User: The target is a lipid/polyisoprenoid-binding YceI-like domain-containing protein from Alphaproteobacteria, and the binder is a 63-residue minibinder.

Target: MLLVATLALSSPVLASPQTQVVTAANTQVSFSIRYLLVAKATGRFSDVSGSFTFDPQTDEVGGIDVAIATSSVDTGSPARDRDLQGADFFASDEYPTMRFIGHETVRTGPHSGRVSGNLTLRGITRPVVLEVSLDHRRATATTSIRRSDFGMQPGLASLFIADRVAIRIEISDLPHGTDPATGGPLPPA

Starting design: MDEEERAIVEAFEAARREHPNNAAPAFVILEKFFRRFMPEPQGETDRRLLDAFRRLKREYRGR

In silico complex, binder last:
Amino acid sequence: MLLVATLALSSPVLASPQTQVVTAANTQVSFSIRYLLVAKATGRFSDVSGSFTFDPQTDEVGGIDVAIATSSVDTGSPARDRDLQGADFFASDEYPTMRFIGHETVRTGPHSGRVSGNLTLRGITRPVVLEVSLDHRRATATTSIRRSDFGMQPGLASLFIADRVAIRIEISDLPHGTDPATGGPLPPA
Amino acid sequence: MDEEERAIVEAFEAARREHPNNAAPAFVILEKFFRRFMPEPQGETDRRLLDAFRRLKREYRGR
């Protein structure tokens, strides 16, 4: 009894994998797409939720399950946002959420990794790889997808809109590791 | 010719291949695209593209 309690109390600075909650407050999801060769449209999603595990001593990430409400799209144009929610794009009435489930993480450098997982969007599931980097309690994940892989075919407008969509996810306020020599935060990356 | 003008010419030629015998459908296709996907230009590139399209349309109609 006392030995178990003492071990729990004597290790308050040891970090272990911790469940992190994905919220609109700590997470920004944005995308960009080219049109007419030289123009770029950007947008974000304001309604994001889910969780992952993160070990601040090792920078290991796991348990990734993130959902985004597709009706929360904001490109700065209400008319475009309504169009994006329509049948040619997200079809938000029928498919209100898109969801990424990660199932493998591979370290690619001291502060970088790759997450392989599945994105379900518009009811279609495709493998997606996220390139992840960590910098000062912030994680940035980037990838690209093809709209055509998810059935997004807006007719003749496809002549002028790139098929690839660049996606960026930023998550802030990750827990920091603990320096065993000082009991304080590990230096930033 | 600047980047935006070149892009509009390339978009027009792409639309022309859908209707090779008549340029008027290509202008309709591009007009519908601008109305749908650029109802409010979101910066200088959008404005330059729209201006380039309007110039191309005027030039073509003046023939």

How does the binder sit?

Reply: Every structure and binding effect here is a model prediction, not an experimental finding. The binder's three helices meet a largely hydrophobic surface. The first lies against target Leu37, Val38, Leu156, Leu159 and Phe160. The second places Phe33 and Phe37 against target Ala157, Ile161 and their neighbours, while its Arg36 forms salt bridges with target Asp83 and Asp88. The third covers target Tyr35, Leu36, Val38 and Ala39.

User: What verdict would you give F34Y/P39V for binding the target?

Reply: Unfavourable; predicted binding drops sharply. Binder Phe34, in the second helix, rests on target Leu36, while Pro39, in a loop, grazes target Ser77 and Ala79. The variant has no reliable pose. A hydroxyl beside leucine or a loop loosened by losing proline could be responsible.

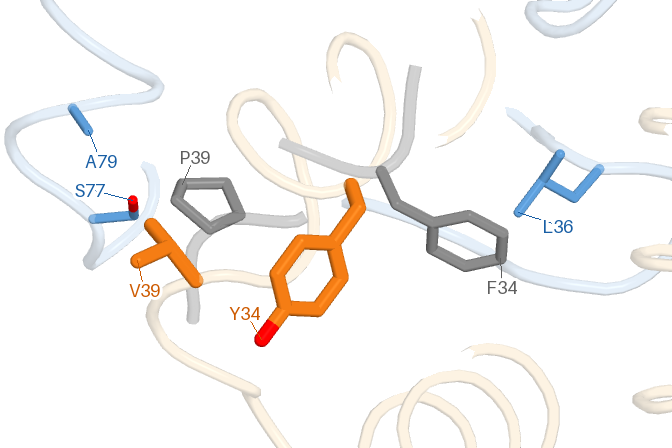
F34Y/P39V near target Leu36, Ser77 and Ala79, with old side chains gray, new ones orange and target residues blue. Each close-up shows one of several predicted models, with close polar atoms joined by dashes; some don't hold up in repeat predictions, and the text doesn't count them.

User: Does E18L strengthen the binder's hold?

Reply: Yes, it strengthens predicted binding and enters the working design. Binder Glu18, in the first helix, lies against target Leu156 and Leu159. Leucine only brushes them, so the gain may come from removing a charge beside greasy side chains.

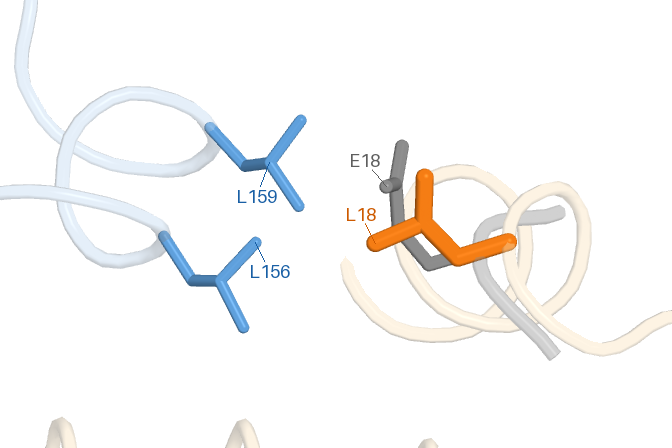
E18L beside target Leu156 and Leu159.

User: Does A7L/F33W reduce affinity?

Reply: Yes, predicted affinity falls steeply. Binder Ala7, in the first helix, sits against target Leu37 and Val38, and Phe33 nestles among target Tyr35, Leu36, Ala157, Phe160 and Ile161. No dependable pose emerges. Both substitutions add bulk, so either might crowd the interface.

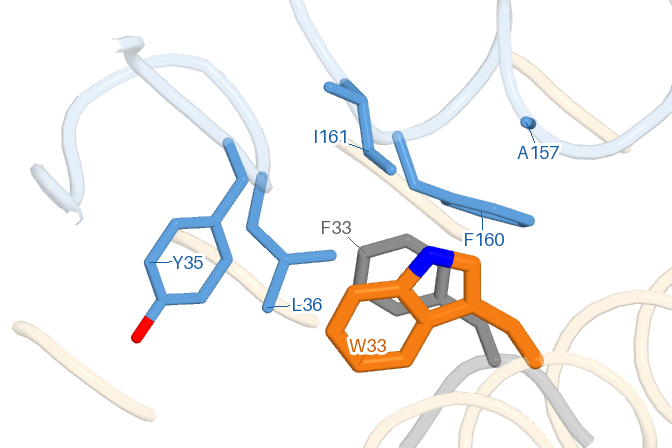
F33W among target Tyr35, Leu36, Ala157, Phe160 and Ile161.

User: What is your verdict on L18M?

Reply: Unfavourable; computed binding goes down. Methionine settles against target Leu156, which binder Leu18 only skims, so closer contact does not explain the result. Both are uncharged, suggesting that leucine's branched, less flexible shape also matters.

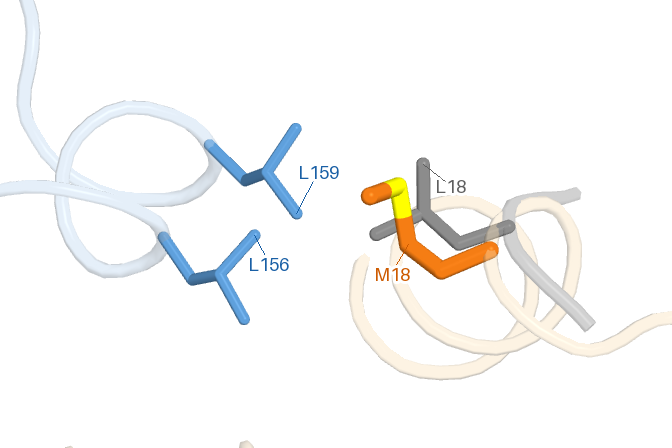
L18M beside target Leu156 and Leu159.

User: Does E3R/I29M tighten the hold?

Reply: No, predicted binding stays roughly where it was, and neither is kept. In the binder's first helix, Arg3 touches target Val38 as glutamate does. In the second, Met29 preserves isoleucine's contacts with target Leu156 and Phe160. A hydrogen bond from binder Glu40 to target Ser77 brings no evident benefit.

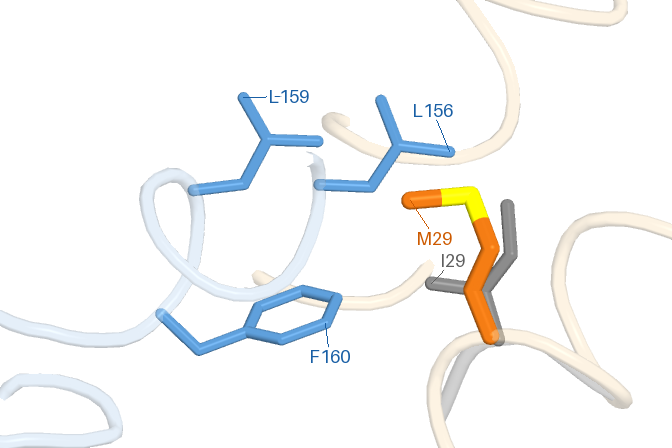
I29M near target Leu156, Leu159 and Phe160.

User: Does A11Q/N22S lower affinity?

Reply: No, it raises predicted affinity, and both join the working design. Binder Ala11, in the first helix, reaches only target Phe160. Glutamine adds target Leu36 and Leu37 and hydrogen-bonds to the backbone of target Leu159. Binder Asp46 also gains packing against target Tyr35. Loop position 22 makes no lasting contact either way, so Gln11 is the likelier contributor, though this round cannot separate them.

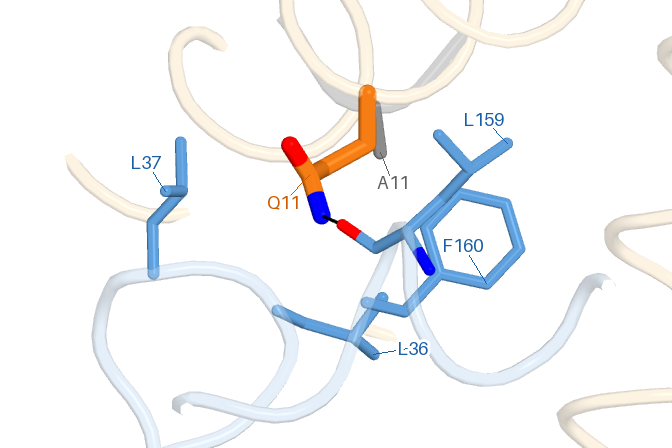
A11Q with target Leu36, Leu37, Leu159 and Phe160.

User: How would you judge L30W?

Reply: Unfavourable; modelled binding is far weaker. Binder Leu30, in the second helix, leans on target Phe160. With tryptophan, the binder cannot be placed with confidence, perhaps because the double ring is too large for that space.

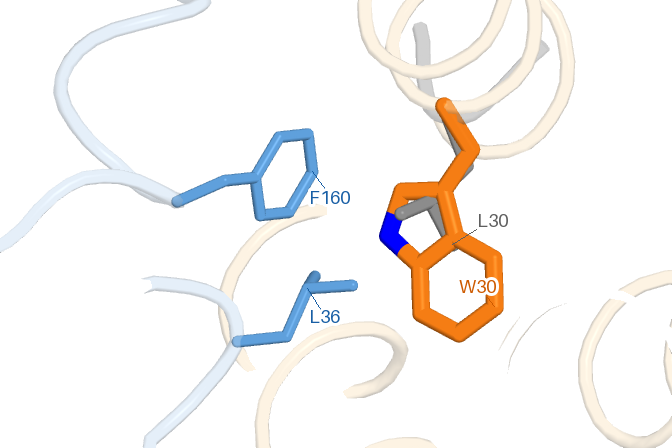
L30W near target Leu36 and Phe160.

User: Does F37N strengthen binding?

Reply: No, predicted binding gets much weaker. Binder Phe37 fits against target Phe89, Ala157 and Ile161, and asparagine loses that packing. Its backbone hydrogen-bonds to target Arg80, and binder Ala14 meets target Leu159, but these apparently cannot replace a large nonpolar ring.

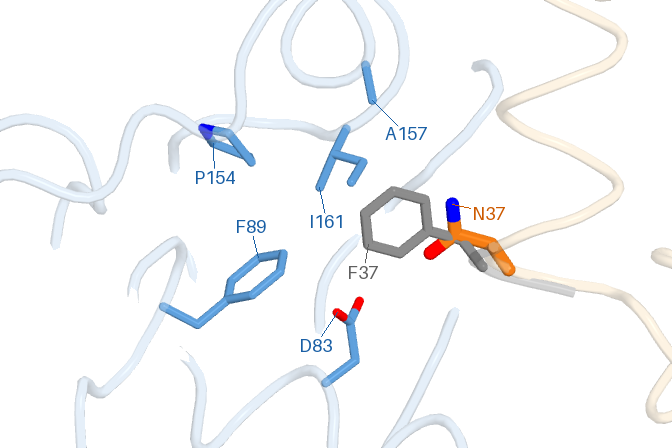
F37N with target Asp83, Phe89, Pro154, Ala157 and Ile161.

User: Does E10A/Q11A reduce affinity?

Reply: Yes, predicted affinity declines. Binder Glu10, in the first helix, lies along target Leu37, which alanine hardly reaches. Ala11 keeps target Phe160 but gives up glutamine's other packing and its hydrogen bond, and binder Asp46 stops packing against target Tyr35. Reach seems useful here, although each substitution's share is unknown.

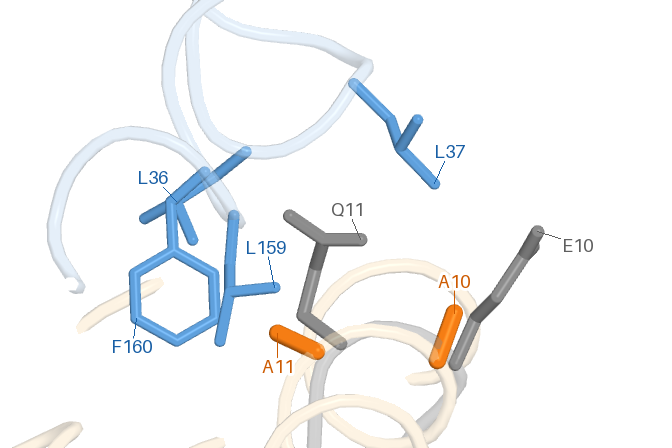
E10A/Q11A near target Leu36, Leu37, Leu159 and Phe160.

User: What verdict does A7I/F37L get?

Reply: Unfavourable; computed binding goes down a long way. Binder Ile7 retains alanine's partners, while binder Leu37 keeps target Phe89 and Ile161 but loses Ala157. Binder Glu3 and Thr45 leave target Val38, and Glu10 leaves target Leu37, while binder Arg36 and Pro39 gain packing on target Asp88 and Ala79 respectively. Either substitution might be shifting the binder.

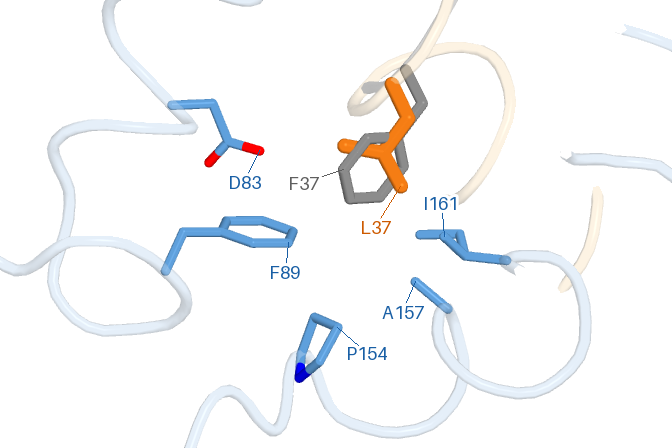
F37L with target Asp83, Phe89, Pro154, Ala157 and Ile161.

User: Does Q11I/D46W improve the hold?

Reply: No, predicted binding weakens greatly. Isoleucine cannot make binder Gln11's side-chain hydrogen bond to the backbone of target Leu159. Tryptophan displaces Asp46, in the third helix, which hydrogen-bonds to target Tyr35. Losing either polar link could matter, but no trustworthy pose shows which.

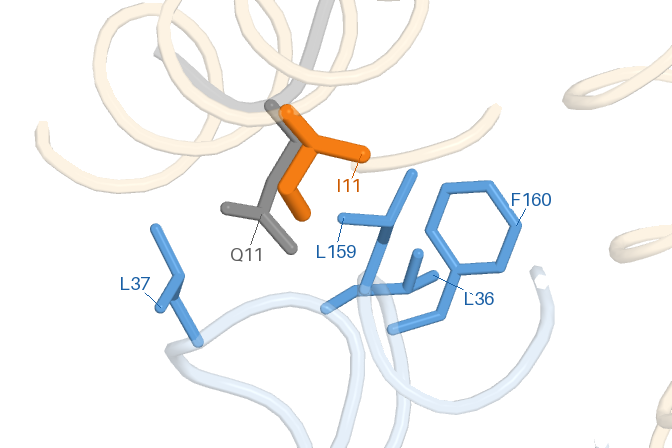
Q11I near target Leu36, Leu37, Leu159 and Phe160.

User: Does L49M cost affinity?

Reply: Yes, modelled affinity falls. Methionine contacts target Leu36 and Val38, just as binder Leu49 does from the third helix. Binder Phe37 gains a backbone hydrogen bond to target Arg80, while binder Asp46 loses packing against target Tyr35. The contacts offer no clear explanation, though leucine may fit more snugly.

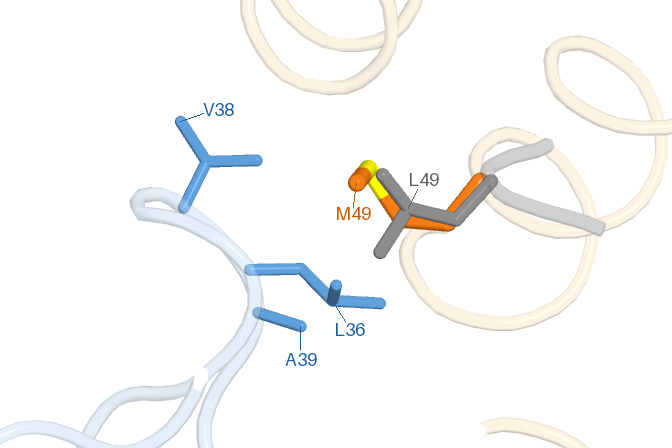
L49M beside target Leu36, Val38 and Ala39.

User: Your verdict on Q42H?

Reply: Neutral; predicted binding is flat, so glutamine stays. From a loop, binder Gln42 skims target Thr75, Gly76, Ser77 and Arg80, and histidine skims the same stretch except Thr75. Such glancing contact probably contributes little.

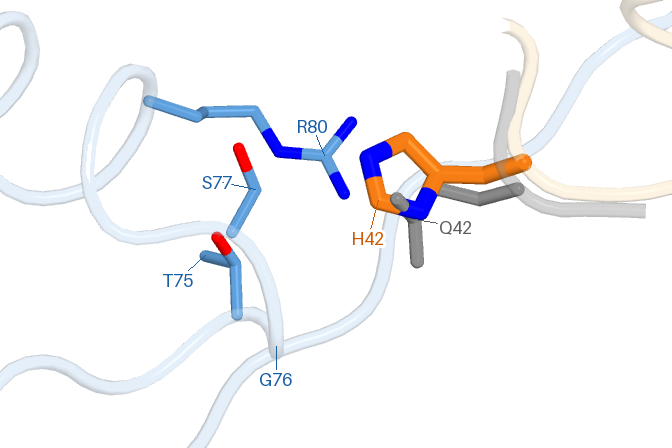
Q42H near target Thr75, Gly76, Ser77 and Arg80.

User: Does L30F/F37L make binding stronger?

Reply: No, it is predicted to be much weaker. Binder Phe30 keeps leucine's contact with target Phe160. Binder Leu37 again misses target Ala157, though its backbone hydrogen-bonds to target Arg80. Binder Phe33 also loses target Ala157, and binder Asp46 its packing on target Tyr35. F37L appears in two steep declines, making it a suspect, but neither isolates it.

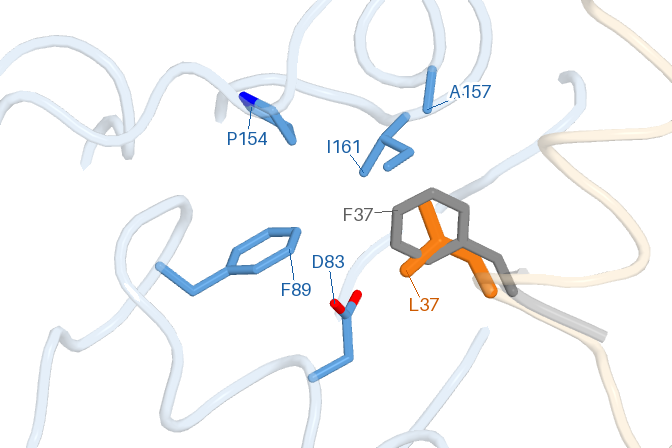
F37L beside target Asp83, Phe89, Pro154, Ala157 and Ile161.

User: Does F33R/E40L reduce affinity?

Reply: Yes, computed affinity drops heavily, and the pose becomes uncertain. Binder Glu40, in a loop, has no persistent target contact in the working design. The likelier cause is arginine bringing a charge into binder Phe33's hydrophobic surroundings.

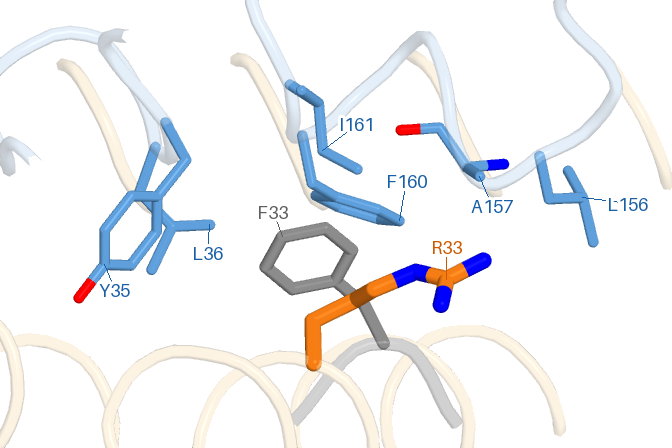
F33R among target Tyr35, Leu36, Leu156, Ala157, Phe160 and Ile161.

User: What verdict would you give R48K/D51E?

Reply: Neutral; expected binding is about level, and the pair is not adopted. Both substitutions preserve charge in the binder's third helix, and neither position engages the target steadily before or after. Binder Asp46 loses packing against target Tyr35 without apparent cost.

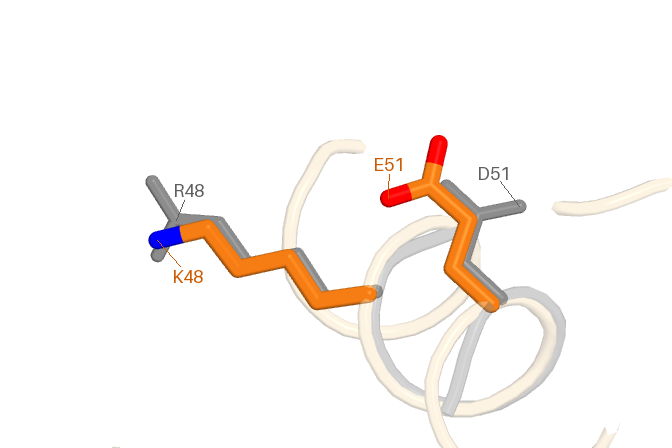
R48K/D51E, with no target residue close enough to draw.

User: Does F33V strengthen the hold?

Reply: No, predicted binding gets far weaker. Valine keeps target Leu36 and Phe160 but loses Tyr35, Ala157 and Ile161. The binder's Thr45, Asp46 and Leu49 also shed contacts. Binder Phe37 picks up target Tyr35, and both its backbone and binder Gln42 hydrogen-bond to target Arg80, yet valine seems too small to replace the ring.

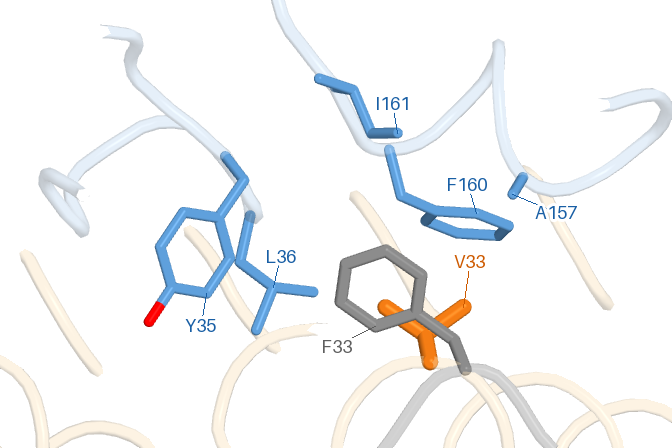
F33V among target Tyr35, Leu36, Ala157, Phe160 and Ile161.

User: Does F34Y/T45W lower affinity?

Reply: Yes, predicted affinity is far lower, with no credible pose. Binder Thr45, in the third helix, sits against target Val38 and Ala39, where tryptophan may not fit. Tyrosine again adds a hydroxyl to binder Phe34 beside target Leu36. Both F34Y variants fare badly, but each carries another substitution.

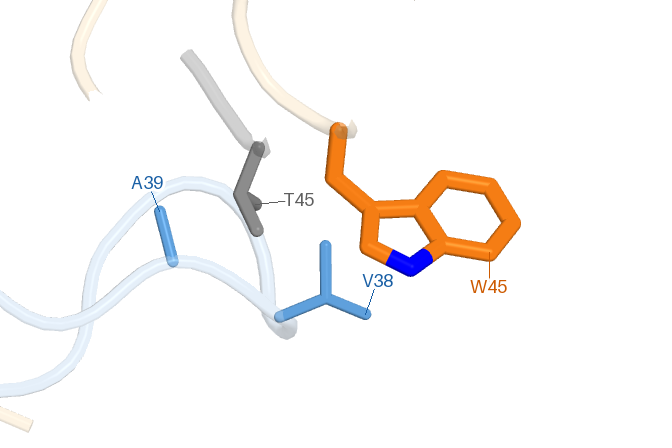
T45W near target Val38 and Ala39, with the variant laid onto the earlier design's pose.

User: Which design comes out best overall?

Reply: The working design with E18L/A11Q/N22S, which is predicted to bind far better than the start and has a confidently modelled interface.

Final design: MDEEERAIVEQFEAARRLHPNSAAPAFVILEKFFRRFMPEPQGETDRRLLDAFRRLKREYRGR

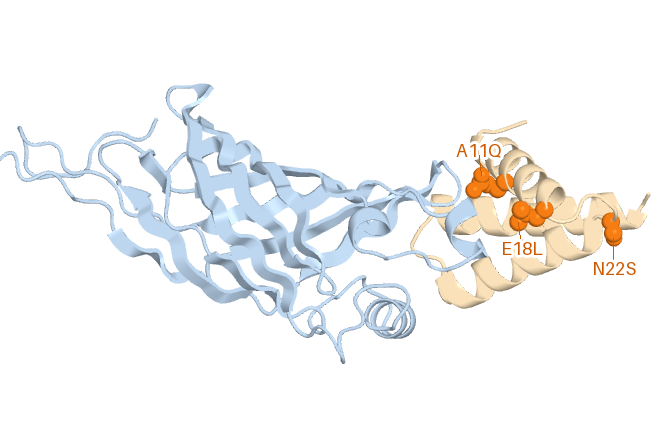
The whole final complex, with the target pale blue, the binder pale orange and side chains that differ from the start as orange spheres.

User: What does this target want from a binder?

Reply: The predictions favour closely fitted hydrophobic side chains, led by binder Phe33 and Phe37, over the surface formed by target Tyr35, Leu36, Phe89, Ala157, Phe160 and Ile161. Around them, they prefer leucine to tryptophan at binder position 30, and leucine to methionine at 18 and 49. Binder Ala7, Phe34 and Thr45 look worth keeping, though they change only in paired substitutions.

For polar contacts, the best design uses Gln11 to reach the backbone of target Leu159, Asp46 to bond with target Tyr35, and Arg36, never varied, to pair with target Asp83 and Asp88. Binder positions 3, 29, 42, 48 and 51 appear to tolerate the substitutions tried.

The predictions argue against smaller or polar replacements for binder Phe33 and Phe37, extra bulk at tightly packed positions, and glutamate at binder position 18 beside the target's leucines.